# Editing an antibody against a MarR family regulator

The target is a MarR family transcriptional regulator from Thomasclavelia, possibly just one domain of it. Its site is mostly helical, with adjoining strands and loops.

Target sequence: MTEPQWQILSKNIQLFHSFARMILTQEKLRSLTANEMEIISHIYLSKEHQTPLSISQATNMKKEAVSRSLKNLFNKKLLNKIKCPFDERSYYLIITPRGLLEMDKNYQILLKPYIFLKQELGEETFHNLIQSIEKANSLFKLYKEMESINEIL

Starting antibody Fv: VH: QVQLQESGPGLVKPSETLSLTCTVSGGSNGLYSDSWIRQPPGKGLEWIGYIINSGQTVYNPSLKSRVTISVDTAKNQFSLNLNSVTAADTAVYYCARNSYGDFLSGSSGGVTSVWGQGTPVTVSS VL: DIVMTQSPLSLPVTPGEPASMSCRSSQSLLDDDGINDLDWYLQKPGQSPQLLIYLNTNRASGVSDRFSGSGSGTNFTLKISRVEAEDVGVYYCMQEYDLHITFGPGTKVDIK

Folding the sequences together gives this model.
Amino acid sequence: MTEPQWQILSKNIQLFHSFARMILTQEKLRSLTANEMEIISHIYLSKEHQTPLSISQATNMKKEAVSRSLKNLFNKKLLNKIKCPFDERSYYLIITPRGLLEMDKNYQILLKPYIFLKQELGEETFHNLIQSIEKANSLFKLYKEMESINEIL
Amino acid sequence: QVQLQESGPGLVKPSETLSLTCTVSGGSNGLYSDSWIRQPPGKGLEWIGYIINSGQTVYNPSLKSRVTISVDTAKNQFSLNLNSVTAADTAVYYCARNSYGDFLSGSSGGVTSVWGQGTPVTVSS
Amino acid sequence: DIVMTQSPLSLPVTPGEPASMSCRSSQSLLDDDGINDLDWYLQKPGQSPQLLIYLNTNRASGVSDRFSGSGSGTNFTLKISRVEAEDVGVYYCMQEYDLHITFGPGTKVDIK
């Protein structure tokens, strides 16, 4: 038979921490913050023009965090703005060529450990790892909802 | 390897719309922007505009009231429409793609710029 | 709009010798990261433009190390350490600092 289940699960905590530490250490090499990367990536992937409001809605960031991140991106010339034709008080966000180059540098940093894992594990094993994490995240949302209900009862 | 080819009519009547298409062959594993540039006979280069990811466009302010750049990702094409042309719009029209890195190779970021051969357009009655 | 100027407009050269040309901008192209948002293109006779230098100092892939860019702010220089016959053409500087990309008028390089 195997070790007691609680000991196995306790060792898994250390594995999760080691995995997360590697990813977070690699992410610290970025020149852009997590919020800045999320904003500029959303603009690039969107099929419609984005405004500060639409960014706040899409990312669930507070207005103040969006405003700070946009200010930094404008100052670095990674984004610019053009007047919204239907609302004088709003503007569309535009990724500059300098912004595209900076996005590439930051994506290269963020993707390296995942590209390495994909290469070393192979496509099928890497896919299964990602699917398992996705399922686990969905179950944790359910877990939090169940904790809230139990506190009421 | 990325290659670009312009296509469209070489002769357009004044006041009509100039429509050009750029067909892109070869894939991209990274970020890119697609541009139109023109060169009047015996003159320098003039940037018309660029488009990224099917939606975001930036146009030359002197042309923005007349220009539309669009993309068809299913066909790997992007297009230029220039309305209400005059003789001043006679030029060679180039399409170009700037590529920013390659995610699969893991190489450091850099810029690669690939241009089509250019297509001459004459505006004449 | 950022106005780009180039000098000389015509540059006769002798193969084997160095050559140099200037580009000026109406405002600084130096961004907050200390990078100048200036590119150099060469258009050889009968050909499409090709990228030589991006961000002032970086050679594009496949470009000879005979080409180098330097300068900062509003003054930029492209140098060819040893001119070759295939270097003939028009050299354009281009700025990407502003959203409205603009080109200089070009320096035409010809063999004497």

All structures and outcomes here are computed predictions, and none comes from an assay. The prefixes H: and L: mark the binder's heavy and light chains, each numbered sequentially, and unprefixed residues belong to the target. Each variant is compared with its parent, the best design so far.

## H:S54N/L:H100Y

H:S54 in CDR-H2 only grazes K47, and L:H100 in CDR-L3 has no lasting target contact. How do asparagine and tyrosine alter the interaction?

The predicted interaction is enhanced, and this variant becomes the parent. H:N54 rests against Y44 and hydrogen-bonds to its backbone, while CDR-H3 gains backbone bonds to D104. L:Y100 remains unengaged, so the asparagine's longer reach is the likelier cause, though neither edit is tested alone.

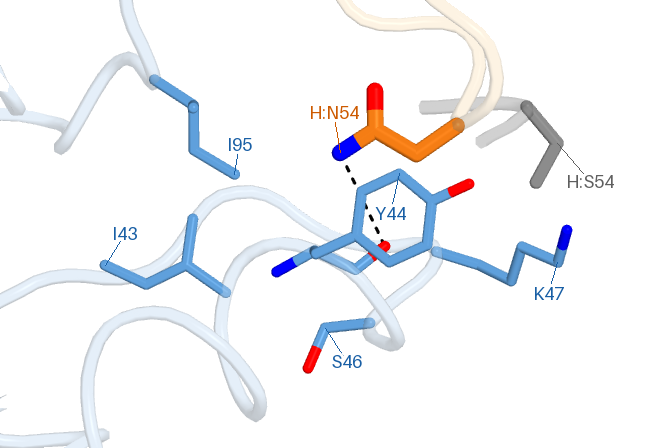
H:S54N near target Y44 and K47, with the old side chain gray, the new one orange and target residues blue. Only one of the repeated predictions is pictured each time, with dashes for its possible hydrogen bonds; some don't hold up in repeat predictions, and the text doesn't count them.

## H:L31K/H:Y50A/H:N54D

H:L31 in CDR-H1 nestles among Y44, L100, M103 and D104. In CDR-H2, H:Y50 touches P97 and H:N54 bonds to Y44. What should we expect from lysine, alanine and aspartate?

Predicted binding is greatly impaired, so the parent stays. H:K31 forms a salt bridge with D104 but leaves L100, H:A50 loses P97, and H:D54 merely brushes K47. Aspartate cannot donate a hydrogen bond as asparagine does, which may compound the lost packing.

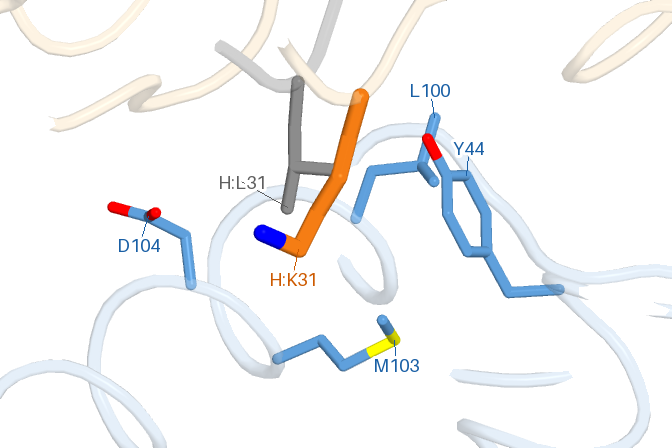
H:L31K beside target Y44, L100, M103 and D104.

## H:L31K/L:L99F

H:L31 lies against Y44, L100, M103 and D104, while L:L99 in CDR-L3 covers strand residues N80, I82 and I94. With lysine and phenylalanine, is affinity gained or lost?

The variant loses predicted affinity and is dropped. H:K31 keeps those neighbours and bridges to D104, but L:F99 retains only N80, and H:N54 loses its Y44 bond. Burying a charge may be costly, or the ring may fit the strands poorly.

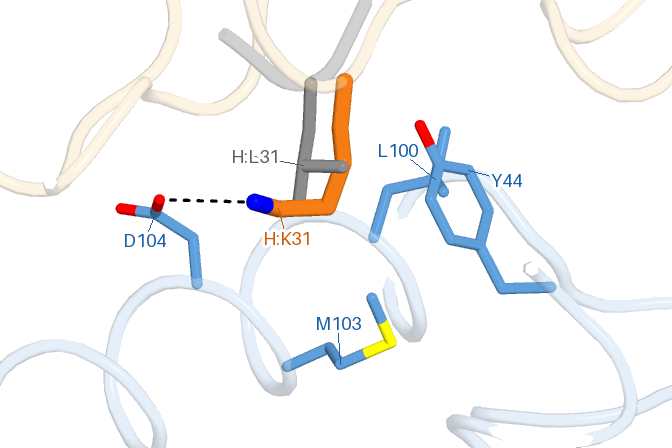
H:L31K among target Y44, L100, M103 and D104.

## H:L31F/H:Y100T/H:G101R

H:L31 occupies the patch around Y44 and M103. In CDR-H3, H:Y100 spans P97, L100 and L101, and H:G101 skims D104. What do phenylalanine, threonine and arginine do to the interaction?

The modelled interaction is sharply diminished, and the parent stands. H:F31 adds Y107, H:T100 bonds to D104 but gives up P97 and L100, and H:R101 hardly engages. The backbone bonds from H:D102 and H:F103 to D104 vanish, suggesting a loop that has lost both its aromatic cover and its seating.

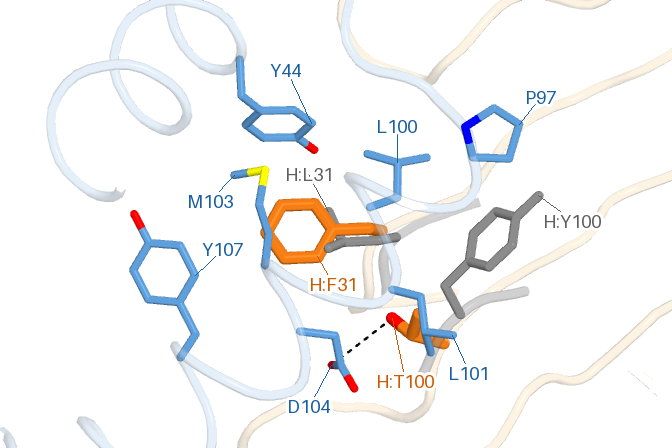
H:L31F/H:Y100T with target Y44, P97, L100, L101, D104 and Y107.

## H:F103P/L:D31S

H:F103 in CDR-H3 contacts D104, Y107, Q108 and L111, and its backbone bonds to D104. L:D31 in CDR-L1 touches K76 and pairs with R98. How should proline and serine fare?

Binding is predicted to improve, and both edits carry forward. H:P103 keeps only Y107, while L:S31 keeps K76 and hydrogen-bonds to R98. These contacts do not explain the gain, although proline might steady the loop.

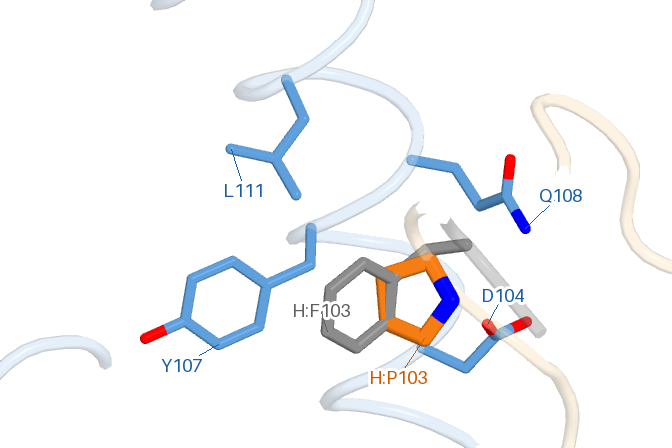
H:F103P beside target D104, Y107, Q108 and L111.

## H:G30A/L:D33Q

H:G30 in CDR-H1 brushes Y44, and L:D33 in CDR-L1 touches K76 and forms a salt bridge with R98. Do alanine and glutamine raise or lower affinity?

Computed affinity falls, so neither is kept. H:A30 remains marginal. L:Q33 keeps K76 but loses the bridge, and L:S31 also lets go of R98. Removing the negative charge beside that arginine is the likely cost.

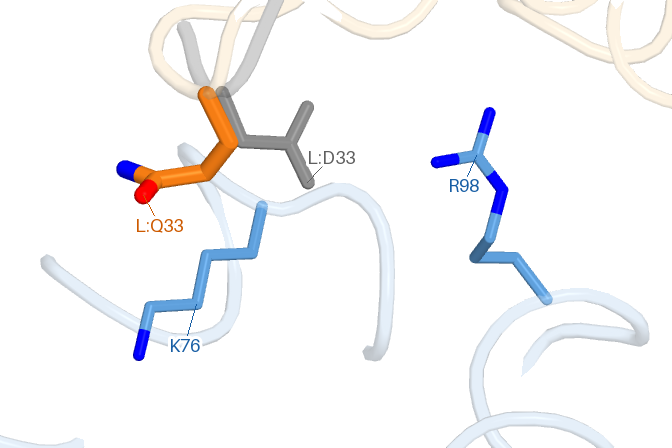
L:D33Q near target K76 and R98.

## H:D102G/L:L99N

H:D102 bonds to D104 through its backbone, and L:L99 covers N80, I82 and I94. How does the interaction respond to glycine and asparagine?

It is predicted to weaken, leaving the parent in place. Both new residues make only glancing contact, and CDR-H3 loses its Y107 packing and Q108 bond. Glycine may loosen the loop, while a polar amide probably suits the target isoleucines less than leucine does.

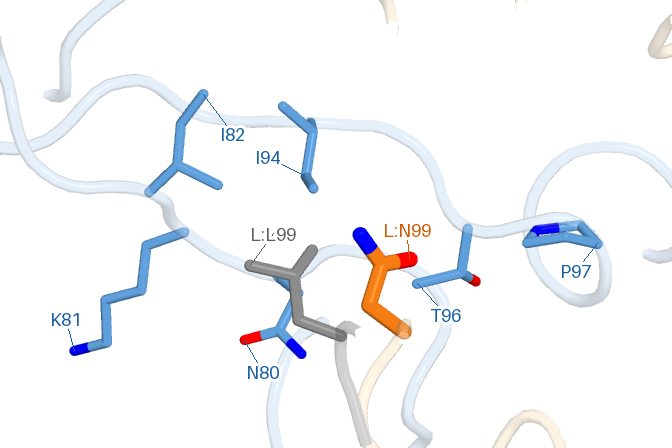
L:L99N near target N80, I82 and I94.

## H:Y50L/H:Y100L/L:L55V

H:Y50 and H:Y100 both meet P97, the latter also covering L100 and L101. L:L55 in CDR-L2 grazes R98 and L101. What is the outlook with two leucines and a valine?

Expected binding is severely impaired, and the variant is discarded. No reliable binding arrangement emerges, so its contacts cannot be described. Possibly leucines cannot replace the broad tyrosine rings around P97.

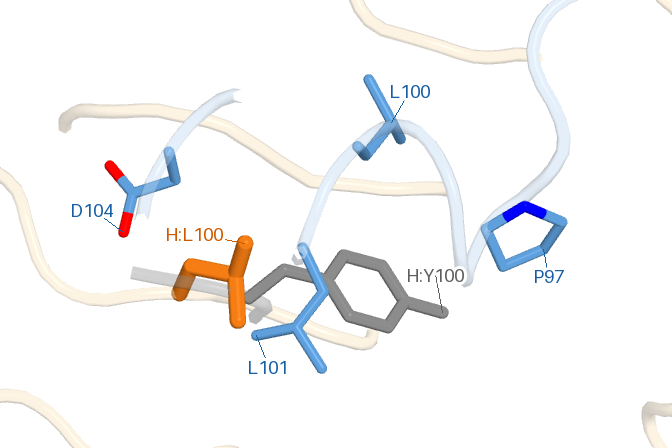
H:Y100L with target P97, L100, L101 and D104.

## L:S31D/L:D33E/L:L99D

L:S31 and L:D33 both engage K76 and R98, and L:L99 lies on N80, I82 and I94. Does affinity rise or fall with aspartate, glutamate and aspartate?

Predicted affinity falls, and the parent remains. L:D31 bridges to R98, but L:E33 does not, suggesting that length matters as well as charge. L:D99 holds only N80, plausibly because a carboxylate is unsuited to the nonpolar I82 and I94.

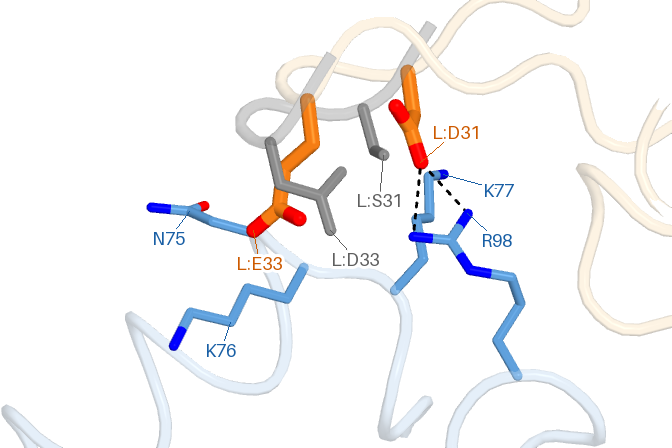
L:S31D/L:D33E near target K76, K77 and R98.

## H:N53V/H:L104N

H:N53 in CDR-H2 leans on Y44 and hydrogen-bonds to it, while H:L104 in CDR-H3 skims L111 and I115. How do valine and asparagine change the interaction?

The computed interaction is diminished, so both are dropped. H:V53 touches Y44 without bonding, H:N104 has no stable contact, and its neighbours lose the D104 bond and Y107 packing. The leucine may have helped seat CDR-H3, though either edit could be responsible.

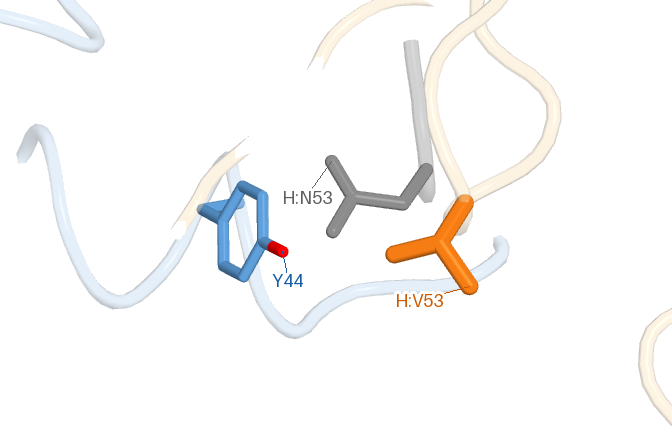
H:N53V beside target Y44.

## H:G101K/H:V111Y/L:D32E

In CDR-H3, H:G101 grazes D104 and H:V111 rests on L101. L:D32 in CDR-L1 meets N75, bonding backbone to backbone. What should lysine, tyrosine and glutamate bring?

Binding is predicted to be impaired, and the parent is retained. H:K101 finds no partner, H:Y111 adds a bond to E102, and L:E32 still bonds to N75, though no longer between backbones. The binder shifts, losing H:L31's M103 contact, H:Y100's P97 contact and H:N53's Y44 bond. Added bulk may displace it.

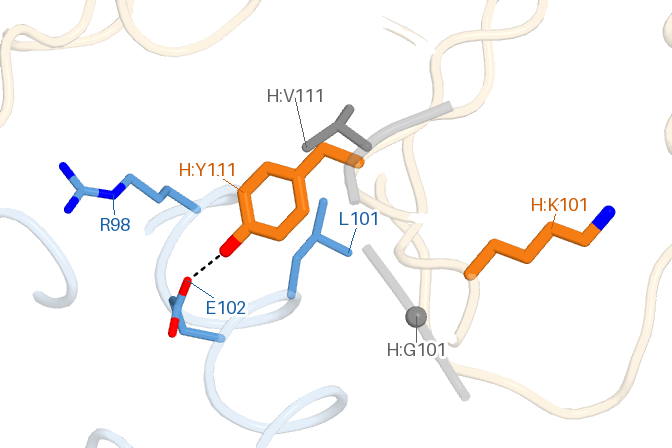
H:V111Y/H:G101K near target R98, L101 and E102, with the old binder overlaid on the new pose.

## H:G101H/H:P103L/L:D32H

H:G101 brushes D104, H:P103 touches Y107, and L:D32 bonds to the N75 backbone. With histidine, leucine and histidine, is affinity gained or lost?

Modelled affinity is lost, and nothing carries forward. L:H32 preserves the N75 contacts, H:H101 remains peripheral, and H:L103 trades Y107 for Q108. Backbone bonds to D104 and Q108 disappear, pointing to a disturbed CDR-H3.

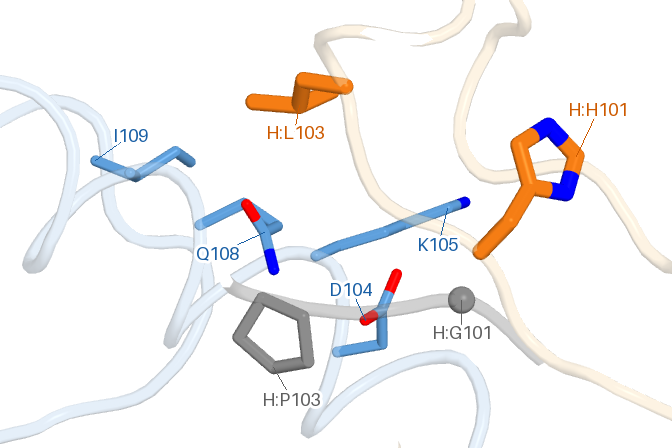
H:P103L/H:G101H near target D104, K105 and Q108, with the old binder overlaid on the new pose.

## H:L31F/H:P103F

H:L31 contacts Y44, L100, M103 and D104, and H:P103 meets Y107. How does phenylalanine at both positions alter the interaction?

The predicted interaction is essentially unaltered, so the parent stays. H:F31 adds Y107, and H:F103 recovers Q108, L111 and its backbone bond to D104. The extra contacts bring no evident benefit, perhaps because proline's rigidity is given up.

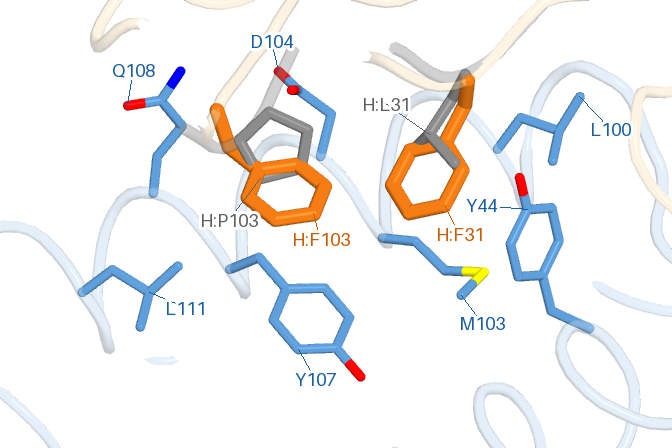
H:L31F/H:P103F with target Y44, M103, D104, Y107, Q108 and L111.

## H:L31F/H:S107E/H:G109S

H:L31 sits by Y44 and M103. In CDR-H3, H:S107 bonds to Q108 through its backbone, and H:G109 has no lasting contact. What do we expect from phenylalanine, glutamate and serine?

Computed binding improves, and this variant becomes the parent. H:F31 extends to Y107, H:E107 keeps the Q108 bond, and H:S109 lies against K105, bonding to its backbone and to D104. The serine is a plausible contributor, since earlier H:L31F variants show no gain, but no edit is isolated.

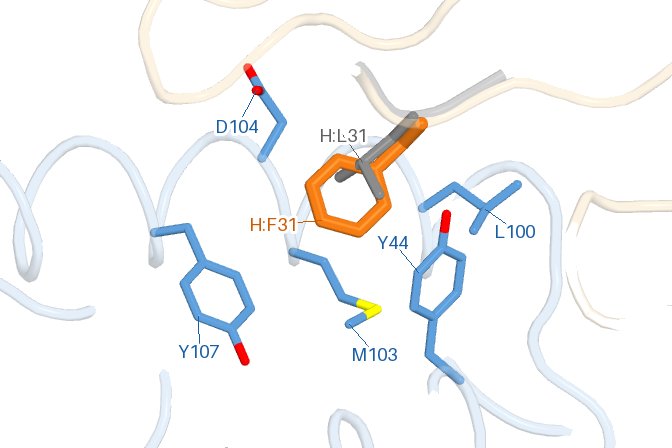
H:L31F among target Y44, L100, M103, D104 and Y107.

## H:N53S/L:L99P

H:N53 leans on Y44, and L:L99 covers N80, I82 and I94. Do serine and proline gain or lose affinity?

Neither gain nor loss is predicted, and the parent stands. H:S53 hydrogen-bonds to Y44, and L:P99 preserves the strand contacts, suggesting that a compact nonpolar residue suffices. H:S109 loses its D104 bond, which may be dispensable or offset by new contacts elsewhere.

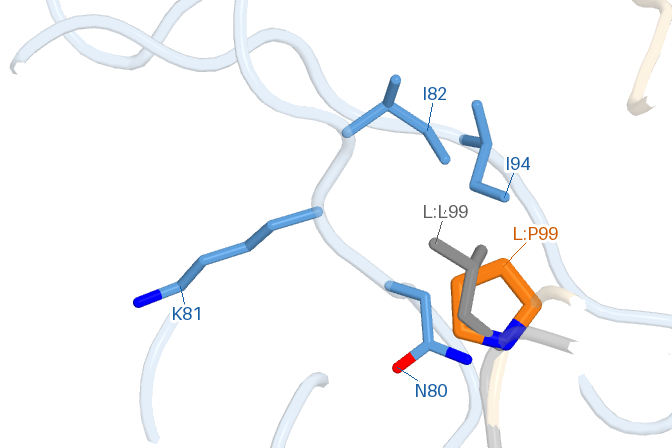
L:L99P against target N80, I82 and I94.

## H:N29G/H:I52V/H:G106L

H:I52 in CDR-H2 touches L100, while H:N29 in CDR-H1 and H:G106 in CDR-H3 have no regular partners. What do glycine at H:29, valine at H:52 and leucine at H:106 do to the interaction?

They leave the modelled interaction about the same and are not kept. H:G29 stays unengaged, H:V52 retains L100, and H:L106 reaches I115, while H:N54 loses a bond to the I43 backbone. Small gains and losses may cancel.

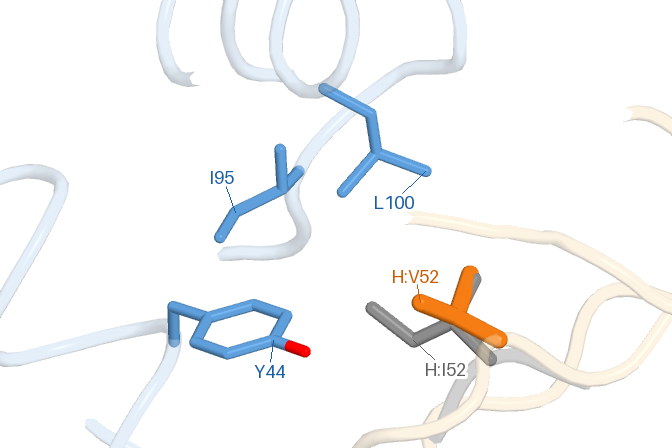
H:I52V near target Y44, I95 and L100.

## H:S33V/H:E107S/L:D32S

H:S33 in CDR-H1 grazes L100, while H:E107 and L:D32 use their backbones to bond to Q108 and N75, respectively. How should valine and two serines compare with the parent?

Expected binding is comparable, so the parent remains. H:V33 only skims P97 and L100, and both serines preserve the backbone bonds, which probably depend little on the side chain.

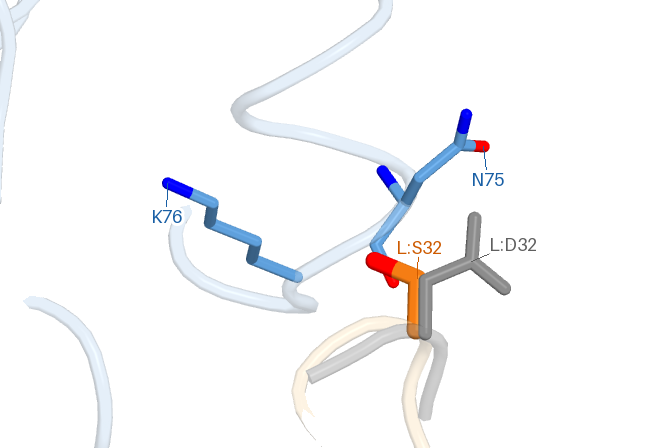
L:D32S beside target N75 and K76.

## The resulting design and what the target wants

The best design overall carries H:L31F/H:S54N/H:F103P/H:S107E/H:G109S/L:D31S/L:H100Y. Its predicted binding is far better than that of the starting design, and its interface is modelled with confidence.

Final sequence: VH: QVQLQESGPGLVKPSETLSLTCTVSGGSNGFYSDSWIRQPPGKGLEWIGYIINNGQTVYNPSLKSRVTISVDTAKNQFSLNLNSVTAADTAVYYCARNSYGDPLSGESSGVTSVWGQGTPVTVSS VL: DIVMTQSPLSLPVTPGEPASMSCRSSQSLLSDDGINDLDWYLQKPGQSPQLLIYLNTNRASGVSDRFSGSGSGTNFTLKISRVEAEDVGVYYCMQEYDLYITFGPGTKVDIK

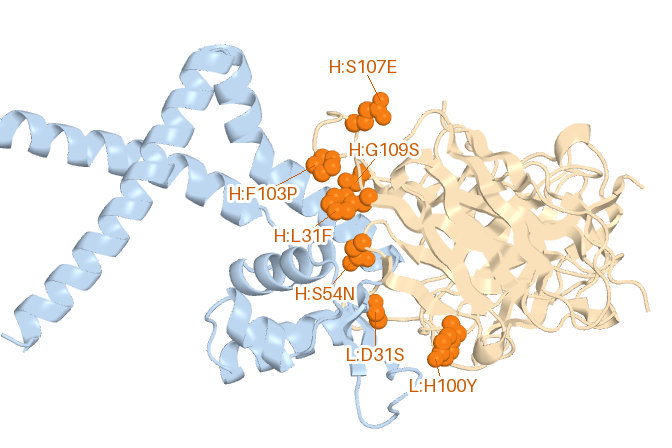
The whole final complex, with the target pale blue, the binder pale orange and side chains that differ from the start as orange spheres.

Because edits always come in groups, preferences at single positions are inferences. The predictions favor a nonpolar centre: phenylalanine or leucine at H:31 against Y44, L100 and M103, and tyrosines at H:50 and H:100 around P97. On the strands, they favor leucine or proline at L:99 over I82 and I94.

Around that centre, they favor asparagine at H:54 for the Y44 backbone, a small polar residue at H:53, and aspartate at L:33 for R98, with serine accepted at L:31. Along the helix bearing D104 and Q108, they favor a CDR-H3 that keeps its backbone bonds, with glycine at H:101, proline or possibly phenylalanine at H:103, and serine at H:109.

They disfavor lysine at H:31, bulk at H:101, smaller replacements for the central tyrosines, and polar or aromatic residues at L:99. An added salt bridge or hydrogen bond is not expected to help if existing packing is lost along the way.